Designing a nanobody against a Vibrio CdiI immunity protein

The surface covered by this nanobody combines the target's N-terminal tail and the helix after it with a loop and helix from the middle of the chain. The target is a CdiI immunity protein domain-containing protein from Vibrio, and the sequence here may be just one domain of it.

Target sequence: MILNFNCIRYFISGYFHQDWDIYGSTDKDVIAYFVNKEPLDQVNTLISELENLLELDMDNETADIILKESGCGYYFQADGLNAMDWFSRIEGLLKTERTRRSV

Starting nanobody: QVQLVESGGGLVQAGGSLRLSCAASGRTVSEFDMGWFRQAQGKEREFVATILGIVGSAYYTNSVKGRFTISRDDATNTVYLQMNSLKPEDTAIYYCAAVPAFDDDYNSPPNSIAYWGQGTQVTVSS

All structures and outcomes here are computed predictions, not laboratory measurements. Each variant is made by editing the incumbent, the best design so far, and is compared with it. Edited residues always belong to the binder.

Q: What happens on changing glycine 35 to methionine and phenylalanine 102 to leucine? Gly35 in CDR1 has no steady contact, while Phe102 in CDR3 lies against target Asn6, Arg9 and Tyr10, with a backbone hydrogen bond to Asn6.

A: The variant scores below the starting design. It cannot be placed reliably on the target, so contacts do not reveal which edit is responsible.

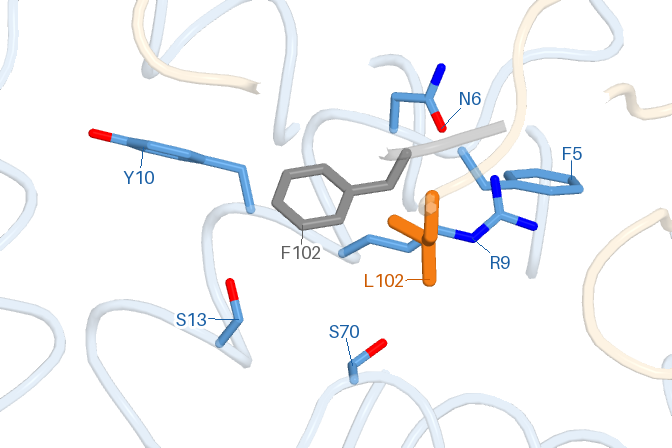
Phenylalanine 102 to leucine, overlaid on the earlier pose near target Asn6, Arg9 and Tyr10, with the old side chain gray, the new one orange and target residues blue. The close-ups each come from a single predicted structure, whose polar contacts are dashed; the description keeps to bonds found in a majority of the models.

Q: How about tyrosine 59 to isoleucine with valine 99 to glycine? Tyr59 in CDR2 rests on target Leu56, Met58 and Thr62 and hydrogen bonds to the threonine. Val99 in CDR3 touches target Asn4.

A: The pair is predicted to be damaging, and no dependable pose emerges. Both edits shrink a contacting side chain, which may leave gaps.

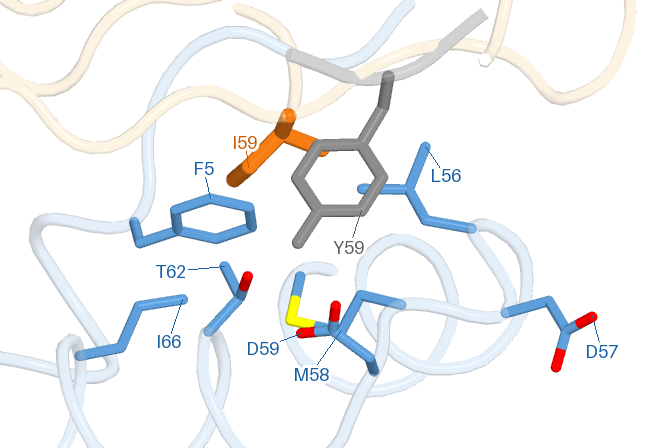
Tyrosine 59 to isoleucine, near target Leu56, Met58 and Thr62.

Q: What follows from alanine 97 to phenylalanine and phenylalanine 102 to glutamine, both in CDR3? Ala97 has no consistent contact, and Phe102 meets target Asn6, Arg9 and Tyr10.

A: The modelled interaction gets weaker, and the placement is uncertain. Either crowding at 97 or the missing ring at 102 could be the cause.

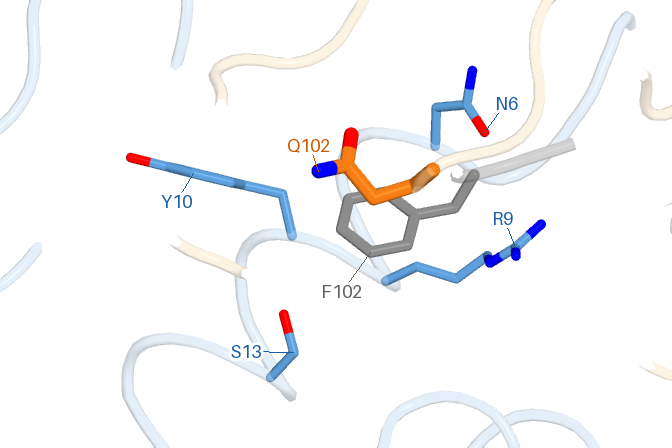
Phenylalanine 102 to glutamine, near target Asn6, Arg9, Tyr10 and Ser13.

Q: Ala101 in CDR3 only grazes target Asn6 and Arg9. What does alanine 101 to tyrosine do?

A: This variant scores above the starting design and becomes the incumbent. Tyr101 lies against target Arg9, probably because a broad ring can reach and cover an arginine side chain as a methyl group cannot.

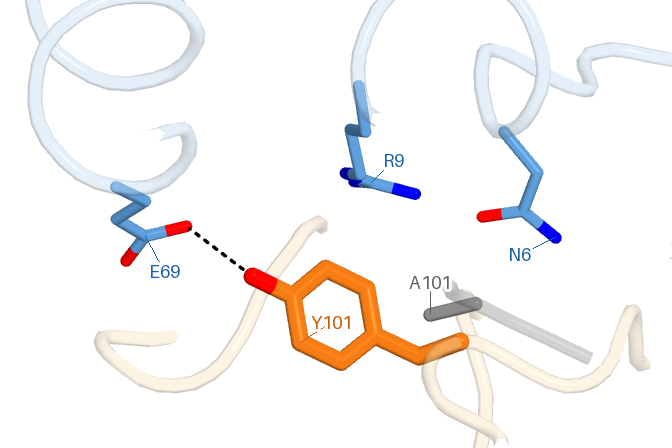
Alanine 101 to tyrosine, with target Asn6, Arg9 and Glu69.

Q: What of leucine 52 to phenylalanine and tyrosine 59 to lysine, both in CDR2? Leu52 touches target Phe5. Tyr59 now covers target Leu56 and Met58 and hydrogen bonds to the Leu56 backbone.

A: The result falls far below the incumbent, with no trustworthy pose. A charge may suit this nonpolar patch poorly, or the new ring may crowd target Phe5.

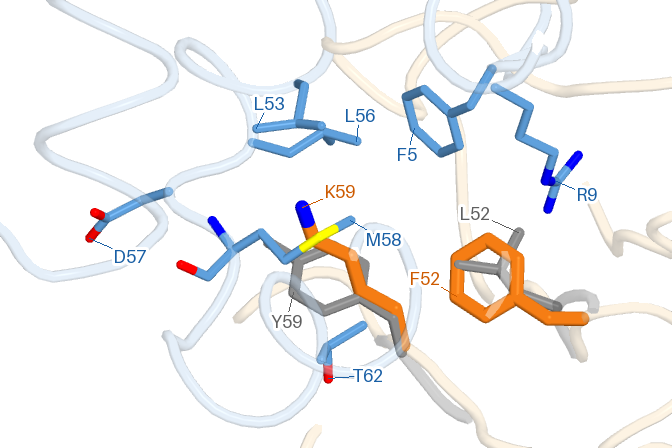
Leucine 52 to phenylalanine and tyrosine 59 to lysine, overlaid on the earlier pose near target Phe5, Leu56 and Met58.

Q: Pro100 in CDR3 makes a backbone hydrogen bond to target Asn6. How does proline 100 to glutamate fare?

A: The edit is predicted to be damaging. The bond survives, so contacts do not explain the loss, though proline's rigidity may help shape the loop.

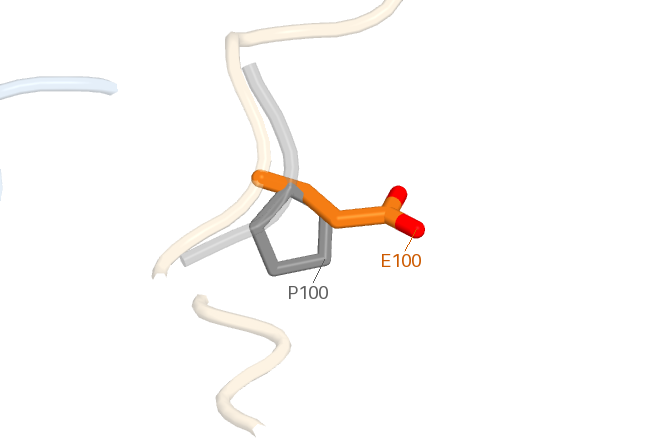
Proline 100 to glutamate, with no target residue close enough to draw.

Q: What comes of aspartate 33 to asparagine with glycine 53 to alanine? Asp33 in CDR1 forms a salt bridge with target Arg9, and Gly53 in CDR2 brushes target Arg9 and Glu69.

A: The modelled interaction gets much stronger, and both edits are carried forward. Asn33 sits against target Leu3 and hydrogen bonds to its backbone, while Ala53 has no steady contact. Elsewhere, binder Ile54 reaches target Ile65, binder Val99 reaches target Met1, and binder Tyr101 adds a backbone hydrogen bond to target Arg9. Unlike a carboxylate, an amide can both donate and accept hydrogen bonds, which may suit the target's tail.

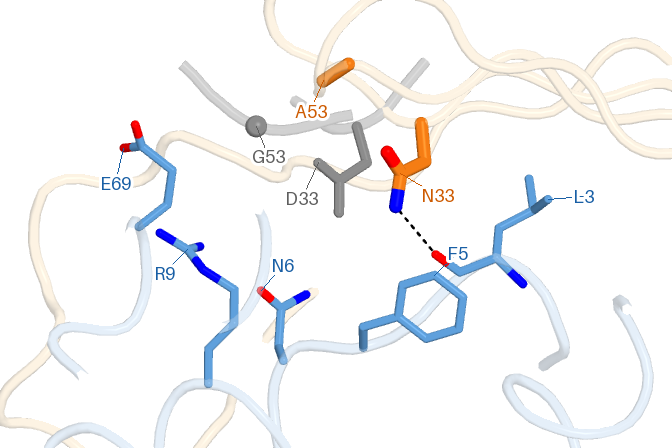
Aspartate 33 to asparagine and glycine 53 to alanine, with target Leu3, Arg9 and Glu69.

Q: Tyr106 in CDR3 lies along target Arg9 and Ser13, hydrogen bonding to Arg9 and the backbone of target Glu69. What is the effect of tyrosine 106 to glutamate?

A: It is predicted to be tolerated, scoring about level with the incumbent, which stays. Glu106 has no steady contact, and binder Pro110 loses touch with target Asn6, Cys7 and Tyr10. The contacts do not explain why this costs so little.

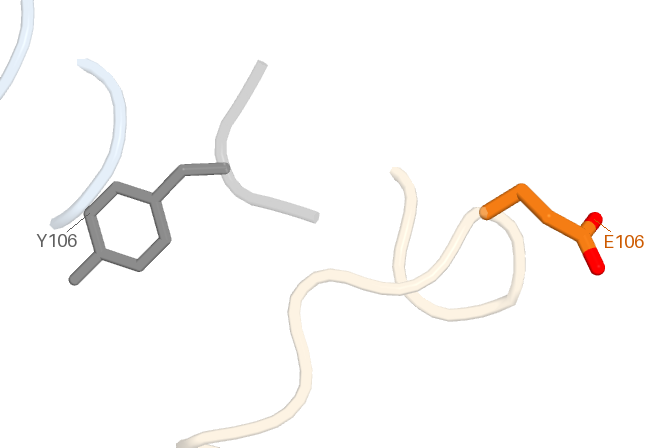
Tyrosine 106 to glutamate, with the old binder overlaid on the new pose and no target residue near enough to draw.

Q: And valine 99 to glutamate with phenylalanine 102 to serine? Val99 nestles against target Met1, Leu3 and Asn4, while Phe102 now only skims target Arg9 and Glu69.

A: This variant scores far below the incumbent and has no reliable placement. A charge against the largely nonpolar tail is a plausible cause, but the edits are not separated.

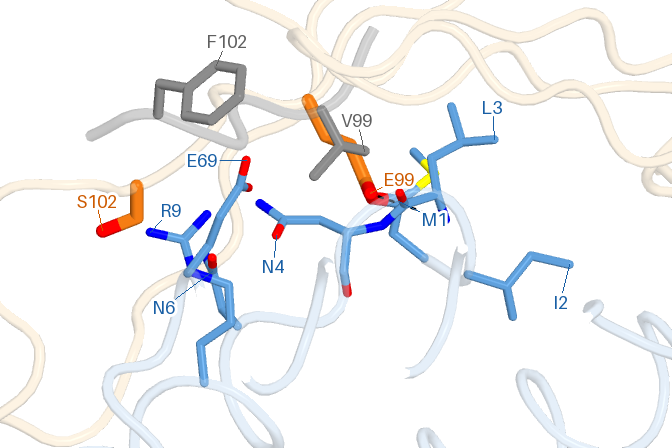
Valine 99 to glutamate and phenylalanine 102 to serine, with target Met1, Leu3, Asn4 and Arg9.

Q: Tyr59 currently rests on target Leu56 and Met58 and hydrogen bonds to target Asp59. What does tyrosine 59 to tryptophan do alone?

A: The modelled interaction gets much weaker. Trp59 touches target Asp57, Met58 and Thr62 without the hydrogen bond. Binder Leu52 loses target Phe5, and binder Ile54 loses target Ile65 and Glu69, suggesting that the larger ring displaces CDR2.

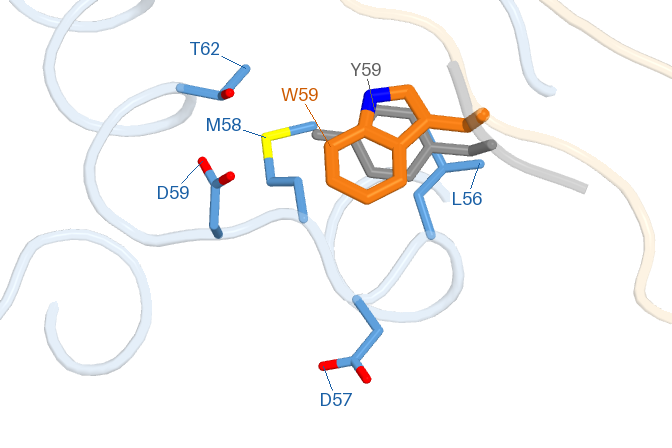
Tyrosine 59 to tryptophan, beside target Leu56 through Asp59 and Thr62.

Q: How does glycine 35 to leucine fare with tyrosine 59 to phenylalanine? Gly35 just reaches target Leu3, and Tyr59 engages target Leu56, Met58 and Asp59.

A: Together they are predicted to be very damaging, and the pose is unresolved. Phenylalanine lacks the hydrogen-bonding hydroxyl, but bulk at 35 could matter as much.

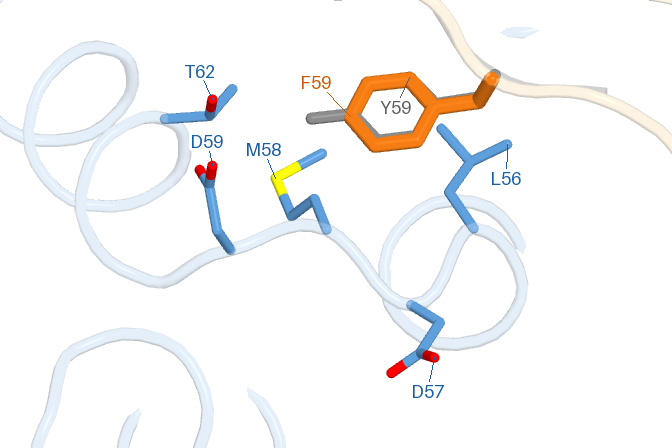
Tyrosine 59 to phenylalanine, beside target Leu56, Met58 and Asp59.

Q: Asn33 touches target Leu3 and bonds to its backbone. What happens on changing asparagine 33 to aspartate while the binder keeps Ala53?

A: The variant scores far below the incumbent. The salt bridge to target Arg9 returns, but the Leu3 contacts go, as do the hydrogen bonds from binder Tyr59 and Tyr101 and the contact of binder Ile54 with target Ile65. This points to asparagine as the main source of the earlier paired gain.

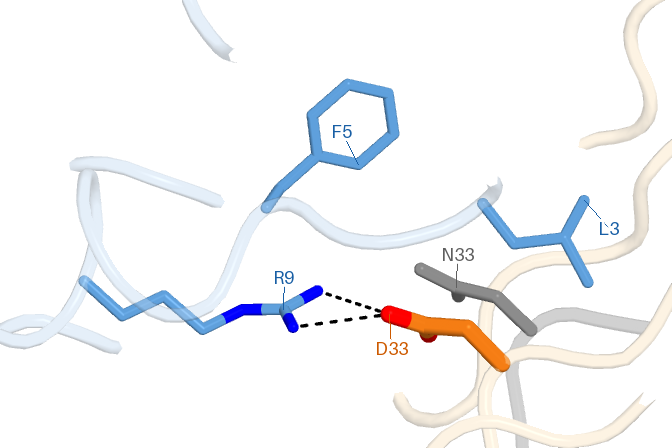
Asparagine 33 to aspartate, with target Leu3, Phe5 and Arg9.

Q: What about methionine 34 to isoleucine with tyrosine 106 to glutamine? Met34 in CDR1 grazes target Leu3, and Tyr106 engages target Arg9, Ser13 and Glu69.

A: The pair is predicted to be advantageous and joins the incumbent. Ile34 remains marginal to the interface. Gln106 lies against target Arg9, hydrogen bonds to it and makes a backbone hydrogen bond to target Ser13. Binder Tyr101 also gains a hydrogen bond to target Glu69. This polar network may explain the gain, though Ile34 could contribute indirectly.

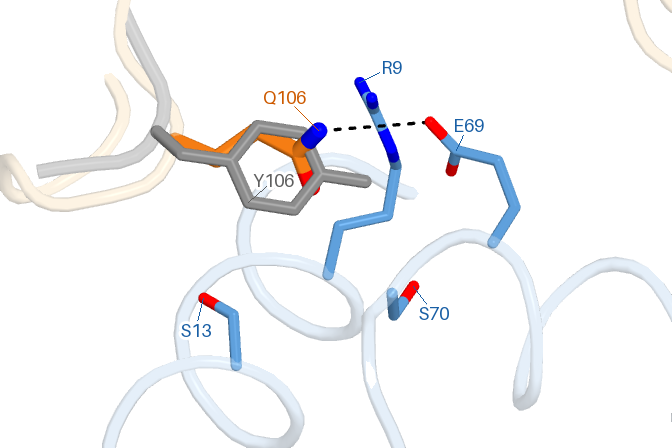
Tyrosine 106 to glutamine, with target Arg9, Ser13, Glu69 and Ser70.

Q: Asn33 bonds to target Leu3, and Gln106 to target Arg9 and Ser13. What results from asparagine 33 to aspartate plus glutamine 106 to glycine?

A: The modelled interaction gets far weaker. Asp33 bridges to Arg9 and still touches Leu3, but without the backbone bond, and Gly106 has no steady contact. Binder Phe102 regains target Asn6 and Arg9, while binder Thr50 and Ile54 lose nonpolar contacts. Both edits remove hydrogen bonds, so both may contribute.

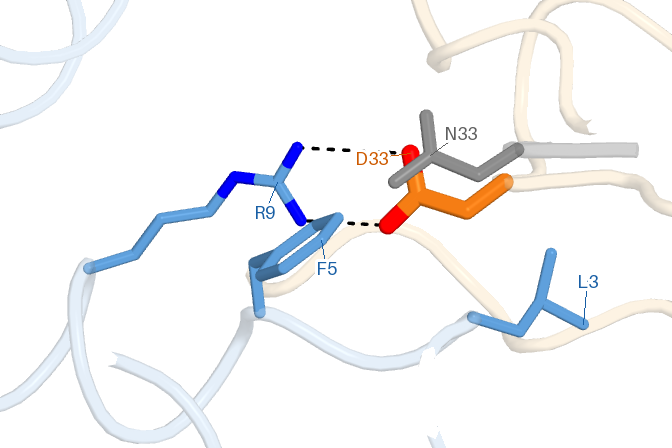
Asparagine 33 to aspartate, near target Leu3, Phe5 and Arg9.

Q: What do valine 55 to isoleucine and tyrosine 59 to asparagine do in CDR2? Val55 touches target Ile65. Tyr59 covers target Leu56 and Met58 and now hydrogen bonds to target Asp59 and Thr62.

A: They score far below the incumbent. Ile55 keeps its contact, but Asn59 retains only target Leu56, and binder Gln106 no longer lies against target Arg9. The short reach of asparagine seems the likelier cause.

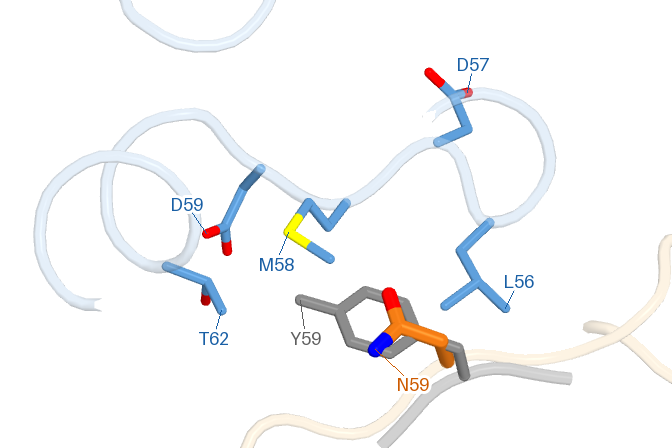
Tyrosine 59 to asparagine, beside target Leu56, Met58, Asp59 and Thr62.

Q: With binder Gln106 in place and Asn33 bonded to the target Leu3 backbone, how does asparagine 33 to aspartate fare alone?

A: It is predicted to be very damaging. The salt bridge to target Arg9 forms and the pose shifts, with binder framework residue Phe37 losing target Leu3, and binder Phe47 trading target Ile2 and Leu56 for Leu3. The charge may draw the nanobody into a poorer overall fit.

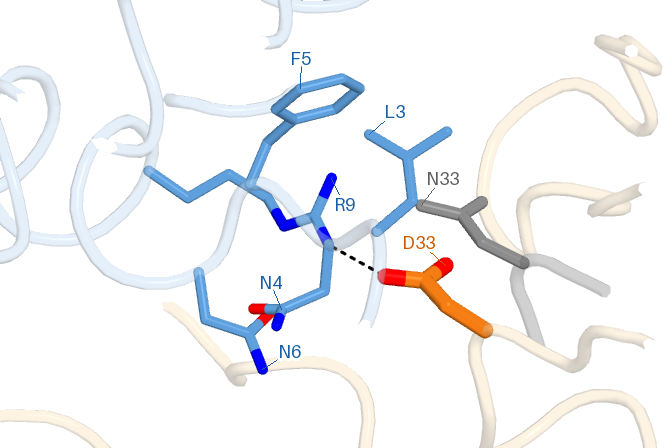
Asparagine 33 to aspartate, with target Leu3 through Asn6 and Arg9.

Q: What follows from threonine 50 to isoleucine with tyrosine 59 to valine? Thr50 in CDR2 touches target Leu3, and Tyr59 engages target Leu56, Met58, Asp59 and Thr62.

A: The modelled interaction gets much weaker. Ile50 keeps Leu3 and Val59 keeps Leu56 and Met58, but the tyrosine's hydrogen bonds vanish, as do those from binder Ser57 to target Thr62 and binder Tyr101 to target Glu69. Nonpolar contact alone appears insufficient, although the edit at 50 may share the blame.

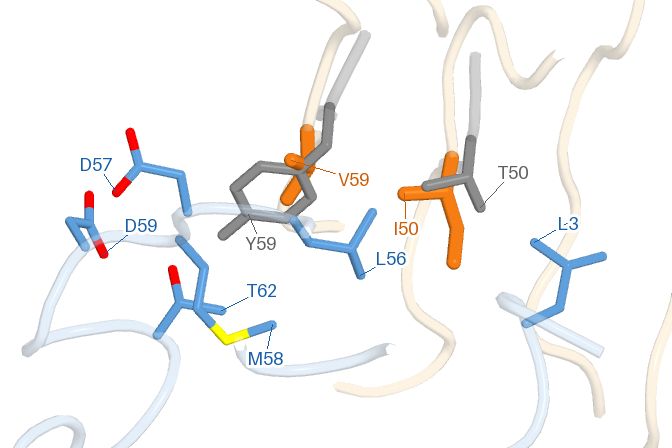
Threonine 50 to isoleucine and tyrosine 59 to valine, with target Leu3, Leu56, Met58 and Thr62.

Q: In CDR3, Ala97 brushes target Met1 and Leu3, and Ser112 hydrogen bonds to target Asn6. What comes of alanine 97 to serine with serine 112 to histidine?

A: The variant scores below the incumbent. Ser97 keeps the same faint contacts, His112 loses the bond and only grazes target Asn4, and binder Gln106 stops resting on target Arg9. Histidine may be too large for the serine's role.

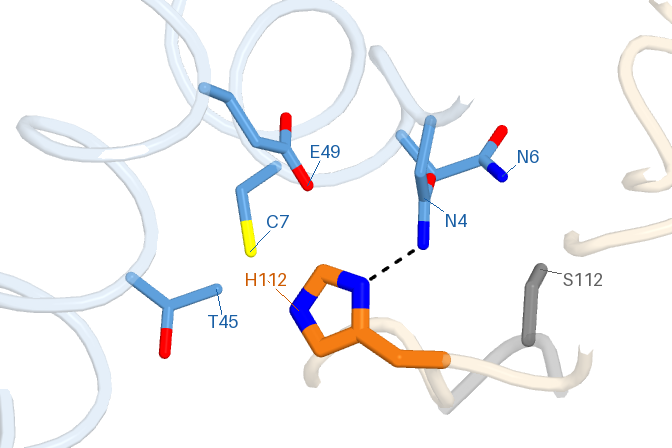
Serine 112 to histidine, with target Asn4, Asn6 and Cys7.

The best design overall carries aspartate 33 to asparagine, methionine 34 to isoleucine, glycine 53 to alanine, alanine 101 to tyrosine and tyrosine 106 to glutamine. It scores far above the start, and its interface is predicted with moderate confidence.

Final sequence: QVQLVESGGGLVQAGGSLRLSCAASGRTVSEFNIGWFRQAQGKEREFVATILAIVGSAYYTNSVKGRFTISRDDATNTVYLQMNSLKPEDTAIYYCAAVPYFDDDQNSPPNSIAYWGQGTQVTVSS

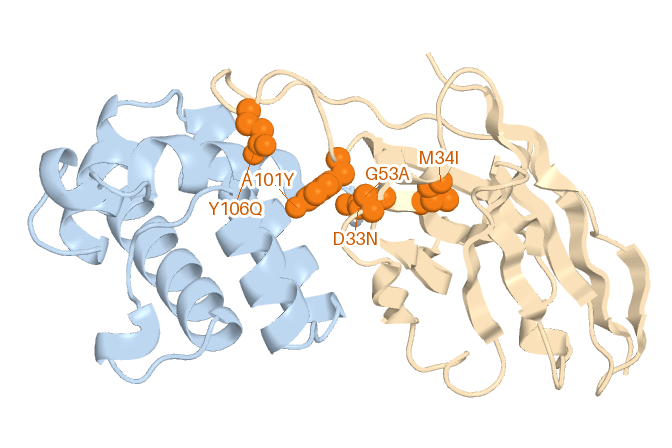
The whole final complex, with the target pale blue, the binder pale orange and side chains that differ from the start as orange spheres.

At the target's tail, the predictions favor a neutral amide at binder position 33, bonded to the backbone of target Leu3, over an aspartate that forms a salt bridge. Binder Phe37, Phe47, Val99 and Trp116 supply the nonpolar surface around that tail.

At the target's middle loop and helix, they favor tyrosine at binder position 59, whose ring covers target Leu56 and Met58 while it hydrogen bonds to target Asp59 and Thr62. Every variant replacing it scores lower, though only tryptophan is tested alone. Nearby, the binder's aliphatic Leu52, Ile54 and Val55 cover target Phe5, Ile65 and Ile66.

Around target Asn6 and Arg9, they favor binder Pro100 and Tyr101, and probably a small hydrogen-bonding residue at 112. Position 106 is more permissive, with glutamine favored alongside Ile34. The predictions argue most directly against aspartate at 33, tryptophan at 59 and glutamate at 100. Bulk at 35 or 97, charge at 99 and replacing binder Phe102 also look unfavorable, but that evidence comes only from paired edits.